# Mutational analysis of a nanobody against a nucleotidyltransferase substrate binding protein-like target

The starting design is a 119-residue nanobody (VHH) that lies across the helices of a bacterial nucleotidyltransferase substrate binding protein-like protein. The target sequence may represent a single domain.

Target: MSEISIEPLKLTIAALEQGLSEHEQYPQLLTVRDGVIQRFEIAMDVSRQLLIRVLKEVFFIEEASARKDTFREAAQVGLFADVEAWLGYLAARNRTSHTYDSAIADQVFAHIPSFLPDARDLYQRLLRHVA

Starting nanobody: QVQLQESGGGLVQAGGSLRLSCAASGSTISTYLMGWYRQAPGKLRELVAAIIPNGFTLYADSVKGRFTISRDNAKNTVYLQMNSLKAEDTAVYYCNALDLESGTANEYWGQGTQVTVSS

In silico complex, binder last:
């Protein structure tokens, strides 16, 4: 059990896909929207932890003190096509603690449709390094 | 350092039920993403179920509706209730803990418990 598991990311992507499908069916239900935001939060947290581990164990890059630096290092080793998009997702994730405010929830939610294909891309790139 | 100890595995007939436990020590798991993985001989390890600190749960499609992950923070323990067991559920089941709040990517594994489903 020394291999890095990327399956939590796969599962969170699948859960997010399901949540967006439910939101499409019930766009006025705030509980459905909030569920999608929670799944986005999980997917981002899982992504960050996997990046830290892959950078350290595969690329021999020690954990940076700032979360943005982890994402920048990941881009430098080819794990993202668009680092600025991922920095935007990180900013949105950091606002999820304030989504009790419906305007903030809508702002965070607006990032999620573009995040999903980028998360799938990350999963595929990680497979090439840890599978 | 977190140490994880699984229990509750065994032999069960198809259609039966089994409950796995994962007792954690060394730190509280209330802030961790907890998961159950399984691996059959010659197969890839797969995530079965996960639960985050707020109680939100995720399931693999192959077990959705049959398995339930739960957390008891007072006992520092995570459970996997497995109902309507099938032969394809036969595997070694592993508990996993991922620290989501640490700046260090700490992941911990249990030793595994065998589940065997007979026809």

Residues are numbered sequentially along each chain, not by an antibody scheme. All structures come from modelling, and the effects on binding are predictions drawn from those modelled interfaces, not measurements.

In the starting complex, binder framework residue L47 rests on target E7 and L11. In CDR2, I52 packs against target I42, F56 against target R39 and I42, and L58 against target L11 and T12. CDR3 follows the helix bearing target Q49, which lies against binder L98 and hydrogen-bonds to binder D99, L100 and S102 through backbone atoms. Binder L100 also contacts target D45 and R48, A105 lies on target I52 and R53, and E107 forms a salt bridge with that arginine.

Each mutant is made from, and compared with, the template, meaning the best design so far. All mutations are in the binder.

## The CDR loops

The first mutant combines L33→I/F56→V/S102→Q, one mutation in each CDR, and its predicted affinity is lower. In the template, L33 grazes target V46, F56 covers target R39 and I42, and S102 makes its backbone bond with target Q49. The mutant cannot be placed reliably on the target, so its contacts are unknown. Shrinking the aromatic ring to a valine could cost packing, but no single mutation can be held responsible.

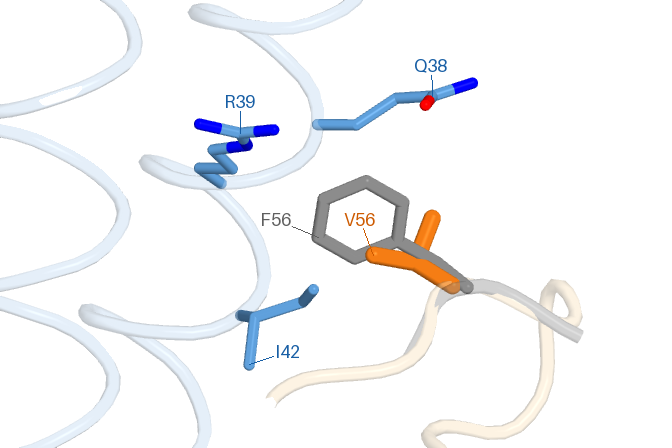
F56→V, with the mutant laid onto the template's pose near target Q38, R39 and I42; the old side chain is gray, the new one orange and the target's residues blue. These views use one predicted model apiece and draw its polar contacts as dashes; only those that persist from model to model count as bonds in the text.

D99→Q in CDR3 has an essentially neutral predicted effect. The aspartate has a backbone hydrogen bond with target Q49, whereas the glutamine only brushes that residue. Binder A105 gains a backbone bond to Q49, which may compensate. The negative charge at position 99 appears dispensable, and the template is retained.

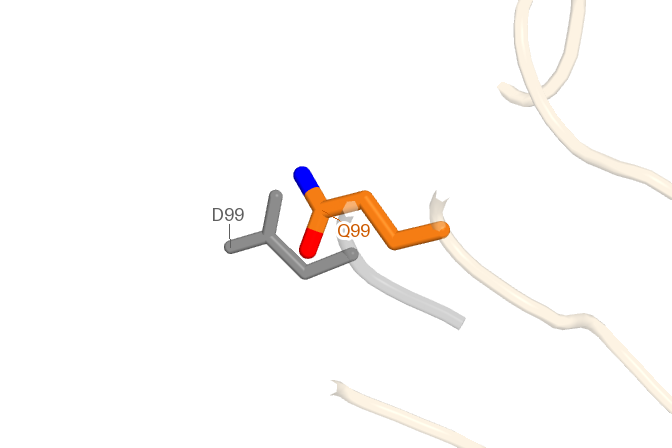
D99→Q, with no target residue near enough to be drawn.

With N106→T, also in CDR3, the modelled interaction gets weaker. The asparagine makes only marginal contact with target Q49, and the threonine mutant has no dependable binding pose. So little contact does not explain the loss; a β-branched side chain may disturb the shape of the loop.

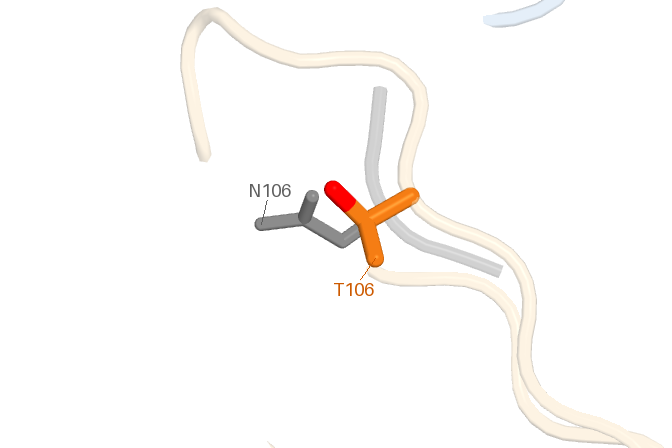
N106→T, with no target residue within drawing range.

The CDR2 mutation I52→W is computed to be strongly unfavorable. The isoleucine packs against target I42, while the tryptophan mutant finds no well-defined position on the target. A plausible reading is that the bulky two-ring indole cannot fit against the helix in this arrangement.

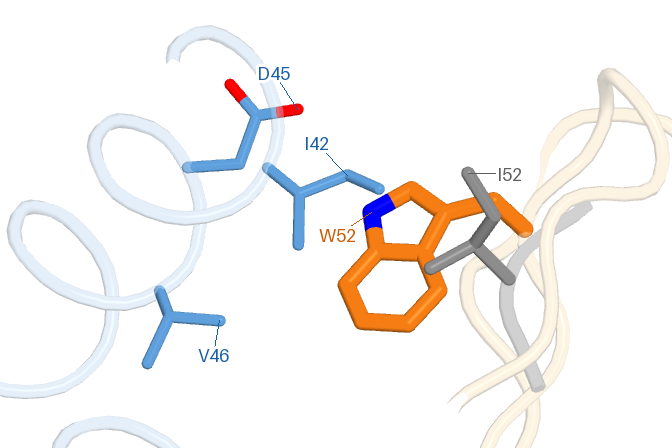
I52→W beside target I42, D45 and V46.

For N106→L, the predicted effect is negative. The faint contact between asparagine and target Q49 again gives way to an uncertain pose. Leucine is not β-branched, so branching alone cannot account for both results at this position. The loop may instead favor the compact, planar polar group of asparagine. The starting design remains the template.

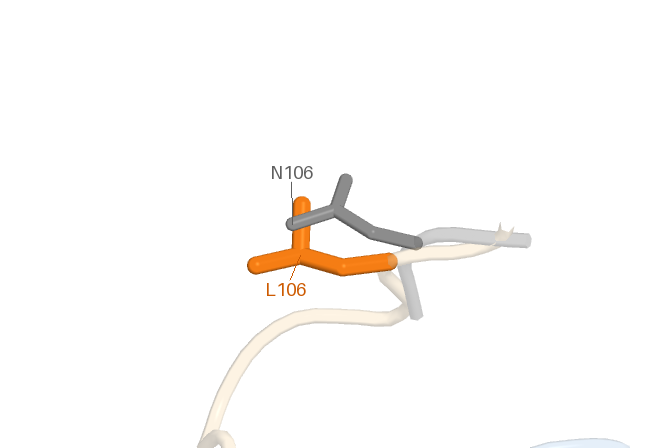
N106→L, with no target residue close enough to appear.

## CDR3 along the target's Q49 helix

The CDR3 mutant L98→W/G103→R/A105→G is expected to be a much stronger binder. Where L98 packs only on target Q49, the tryptophan spreads over target P8, L50 and R53 and hydrogen-bonds to Q49. An indole suits such a site, offering a broad nonpolar face along with an NH donor. G103 hardly reaches target I52 and E63, but the arginine lies against E63 and forms a salt bridge with it. Position 105 trades its packing on target I52 and R53 for a backbone bond with R53.

The nanobody also shifts on the target. Binder A50 now meets target L11, F56 reaches target A14, and N54 hydrogen-bonds to target Q38, while binder L100 loses its backbone bond with target R48. This mutant alone cannot apportion the gain among the three mutations, and all are carried into the new template.

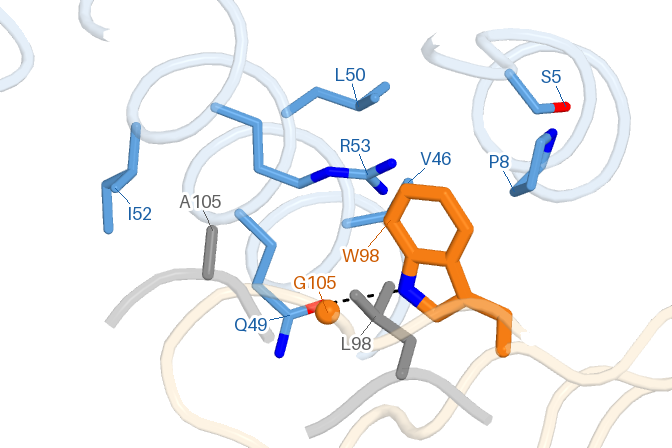
L98→W and A105→G, with target residues including P8, Q49, L50 and R53.

Predicted affinity is practically unchanged by S102→T in CDR3. Serine and threonine both make the backbone hydrogen bond with target Q49, which suggests that the added methyl matters little. Binder T104 picks up a backbone bond to target R53 without evident benefit, and serine is kept.

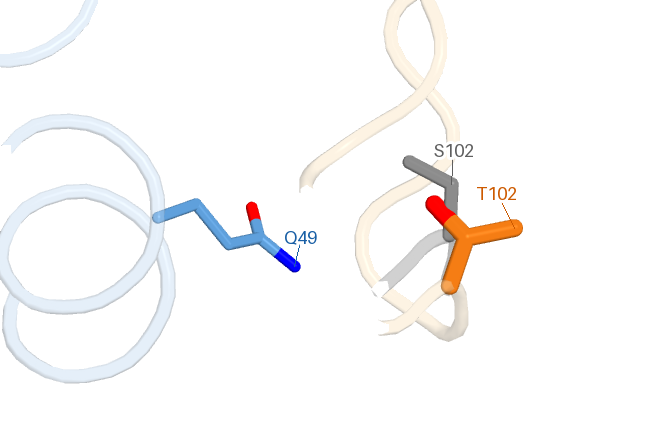
S102→T next to target Q49.

W98→P is computed to be unfavorable. The proline scarcely contacts target Q49, and the tryptophan's hydrogen bond and its packing on target P8, L50 and R53 disappear. Binder L100 and S102 lose their backbone bonds with Q49, and binder N54 its bond with target Q38. New packing by binder Y37 on target S5, and by L100 on target D45 and Q49, does not make up the difference. Proline probably both leaves the site underfilled and constrains the loop.

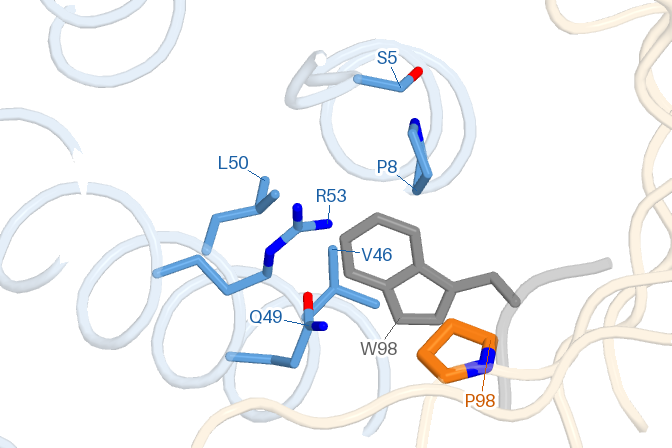
W98→P among target S5, P8, V46, Q49, L50 and R53.

## The CDR2 turn and the CDR3 side chains

N54→G in CDR2 gives a higher predicted affinity. The asparagine packs on target Q38 and hydrogen-bonds to it, whereas the glycine is almost out of contact, so the contacts do not explain the gain. One possibility is that holding a polar amide against the target costs more in lost hydration than the bond returns. G54 becomes part of the template.

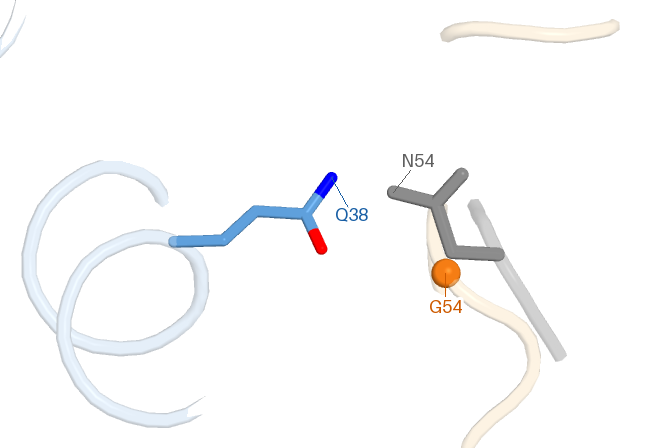
N54→G beside target Q38.

When W98→L restores the original CDR3 residue, the modelled interaction gets much weaker. Leucine retains only a slight contact with target Q49, without the indole's hydrogen bond or its coverage of target P8, L50 and R53. Binder R103 also loses its salt bridge with target E63 and its backbone bond with target R48, and F56 leaves target A14. New contacts from binder Y37, L47 and L100 to target S5, E7 and V46, respectively, do not compensate. This reversion isolates W98 as a major contributor. Together with the proline result, it suggests that a smaller aliphatic side chain cannot hold this site.

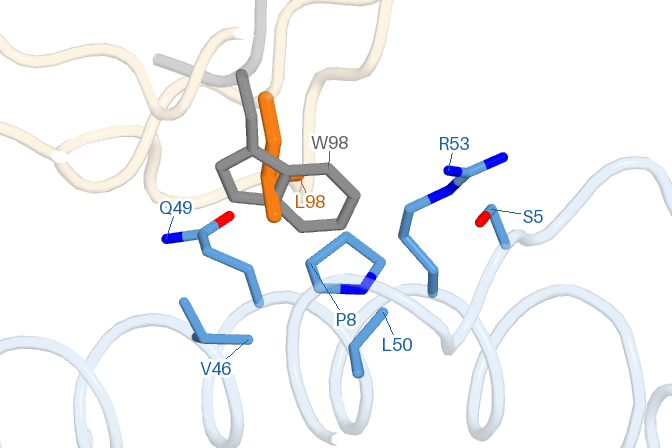
W98→L, shown with target S5, P8, V46, Q49, L50 and R53.

The reversion R103→G has a negative predicted effect. The arginine packs and pairs with target E63 and has a backbone bond with target R48, while glycine merely skims target R48, Q49 and E63. Binder W98 and L100 gain packing on target V46, but W98 loses its hydrogen bond with Q49, L33 leaves target P8, and L100 leaves target I42. R103 therefore makes a contribution of its own, probably because a long cationic side chain can reach the acidic loop residue and steady CDR3.

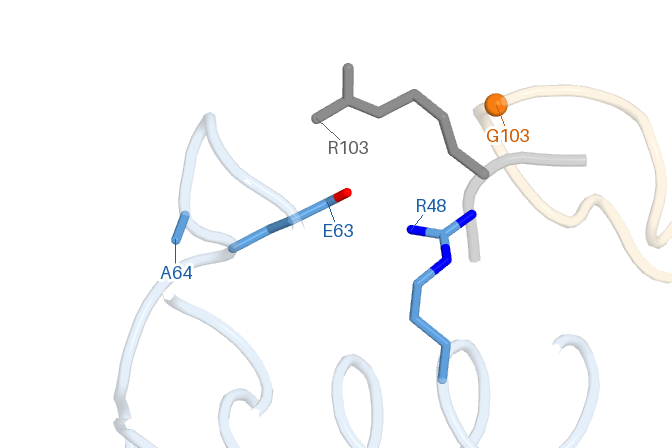
R103→G near target R48, E63 and A64.

N106→D is computed to be about neutral. Neither residue holds a steady contact with the target, although binder L33 gains packing on target L11. Aspartate closely resembles asparagine in shape, which fits a role in supporting the loop, but threonine and leucine were tested on an earlier template and the comparison is indirect. N106 stays.

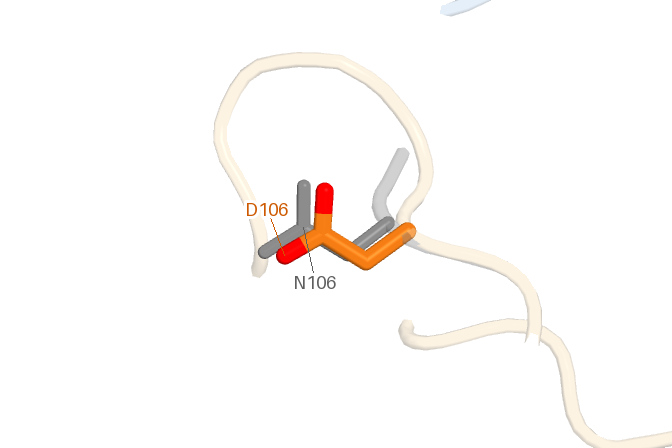
N106→D, with no target residue near enough to be shown.

## CDR1 and the flank of CDR3

The CDR1 mutant L33→N is expected to be a far weaker binder. The leucine packs on target P8, and with asparagine the complex has no reliable pose. The likely cause is a polar amide placed against a nonpolar surface, where it would shed water without finding a hydrogen-bond partner.

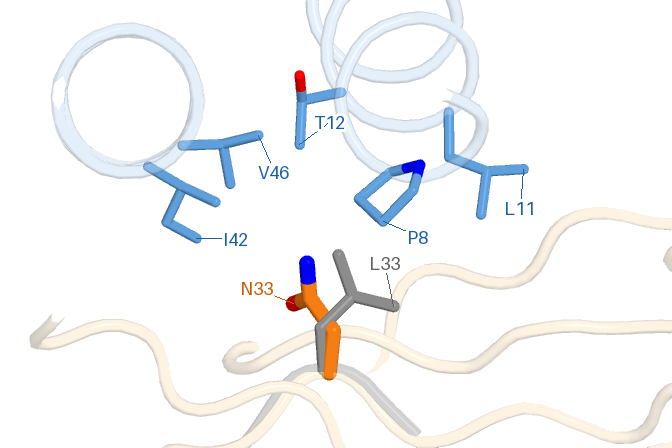
L33→N, with the mutant laid onto the template's pose near target P8, L11, T12, I42 and V46.

G105→D in CDR3 lowers the predicted affinity. In this template the glycine lightly touches target Q49 and R53, while the aspartate packs on R53 and forms a salt bridge with it. Binder L47, I52 and W98 also gain packing on target E7, I42 and V46, respectively, but binder T104 comes away from target I52. These mostly added contacts do not account for the result. The loop may need the compactness or flexibility of glycine more than it needs an ion pair.

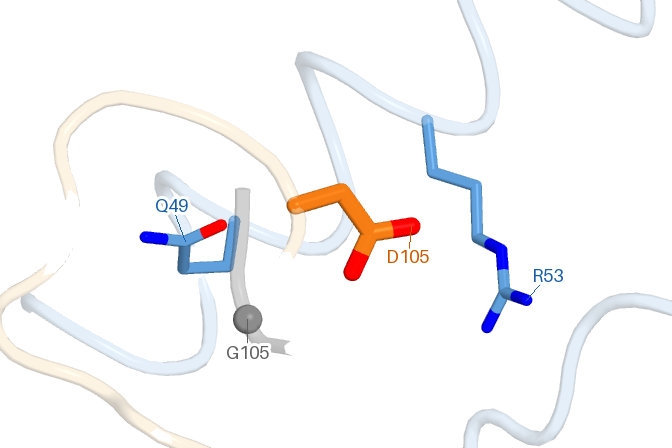
G105→D beside target Q49 and R53.

## CDR2 and the tip of CDR3

For I52→F in CDR2, the predicted effect is positive. By this stage the isoleucine sits only loosely against target A15, R39 and I42, whereas the phenylalanine packs on target L11, T12, A15 and I42. Binder Y37 gains contact with target E7 and T104 a backbone bond with target R53, while binder A50, F56 and W98 lose packing on target L11, A14 and R53, respectively. The phenyl ring appears to fill a largely nonpolar space between two helices. Tryptophan may be too large for that space, although it was tested before the pose shifted. F52 enters the template.

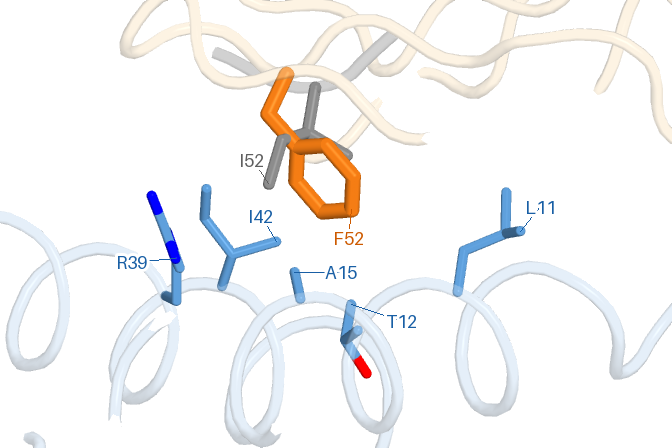
F52 replacing I52 among target L11, T12, A15, R39 and I42.

F56→R, in the same loop, is computed to be highly unfavorable. The phenylalanine lies on target A15 and R39. The arginine still packs on R39 but no longer on A15, and it brings two positive charges close together. Repulsion and the loss of a neutral aromatic face probably both contribute.

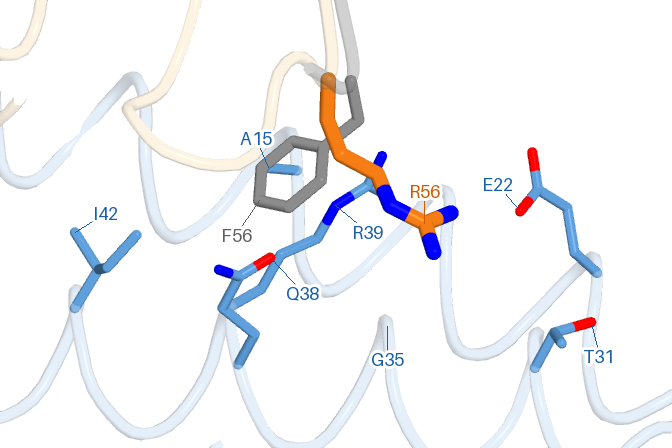
F56→R, with target residues including A15, E22, Q38 and R39.

With S102→D in CDR3, the modelled interaction stays about as strong. The aspartate keeps the backbone bond with target Q49 but lacks the serine's additional hydrogen bond to it. Binder Y37 and E107 gain hydrogen bonds to target E7 and S5, respectively, and binder P53 leaves target I42. As with threonine, the backbone contact seems to matter more than the side chain, and S102 is retained.

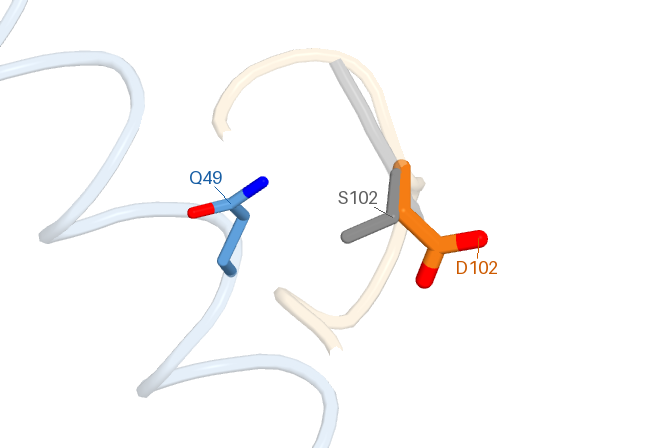
S102→D next to target Q49.

G54→L in CDR2 leaves predicted affinity at about the same level. Leucine packs on target Q38, which glycine hardly contacts; binder E107 gains a hydrogen bond to target S5, and P53 loses its packing on target I42. Since a bulky residue is tolerated, the earlier gain at this position more likely reflects the removal of asparagine than a need for glycine. The template is unchanged.

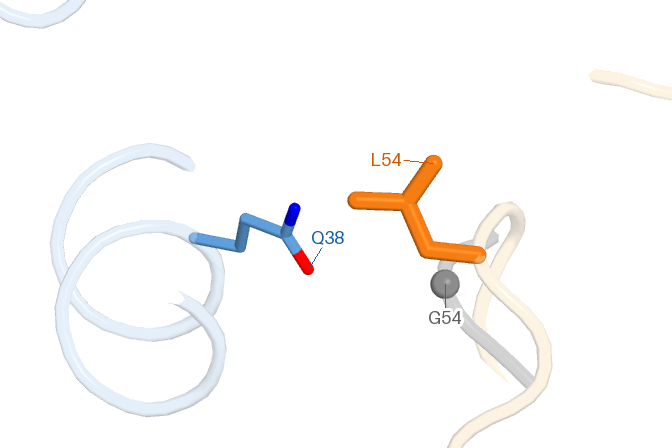
G54→L beside target Q38.

## The complete interface

The best design carries I52→F/N54→G/L98→W/G103→R/A105→G. It is expected to be a much stronger binder than the starting nanobody, and its interface is modelled with confidence.

Final nanobody: QVQLQESGGGLVQAGGSLRLSCAASGSTISTYLMGWYRQAPGKLRELVAAIFPGGFTLYADSVKGRFTISRDNAKNTVYLQMNSLKAEDTAVYYCNAWDLESRTGNEYWGQGTQVTVSS

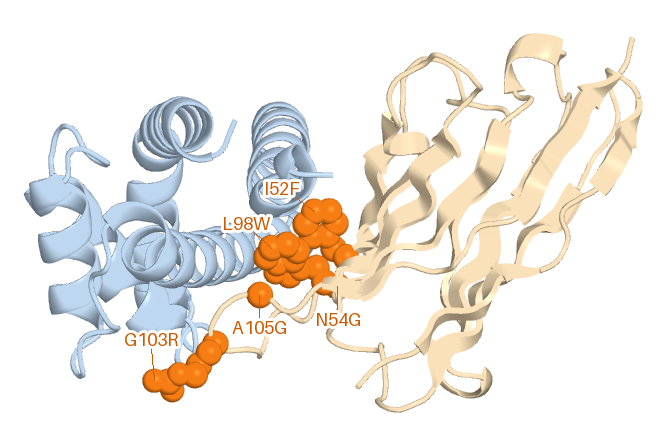
The whole final complex, with the target in pale blue, the binder in pale orange and the side chains that differ from the start as orange spheres.

The predictions favor broad nonpolar coverage of the target's helices. Binder W98 packs on target P8 and L50 and hydrogen-bonds to Q49, while L33 covers target P8 and L11. Binder F52 fills the space bounded by target L11, T12, A15 and I42, and F56 presents a neutral ring to target A15 and R39. Binder L47, P53, L58 and L100 extend this packing, with framework Y37, R45 and W109 contacting the target's N-terminal end.

On the polar side, the predictions favor a CDR3 that keeps its backbone bonds with target Q49 and R53, with arginine at binder position 103 to reach target E63 and glycine rather than aspartate at 105. Binder positions 54, 99 and 102 tolerate some variation, although glycine is preferred to asparagine at 54.

The changes to avoid in the binder are a smaller aliphatic residue at 98, a polar one at 33 and a positive charge at 56. Tryptophan at 52 and threonine or leucine at 106 are also disfavored, at least in the starting design. An added hydrogen bond or salt bridge does not by itself raise predicted affinity.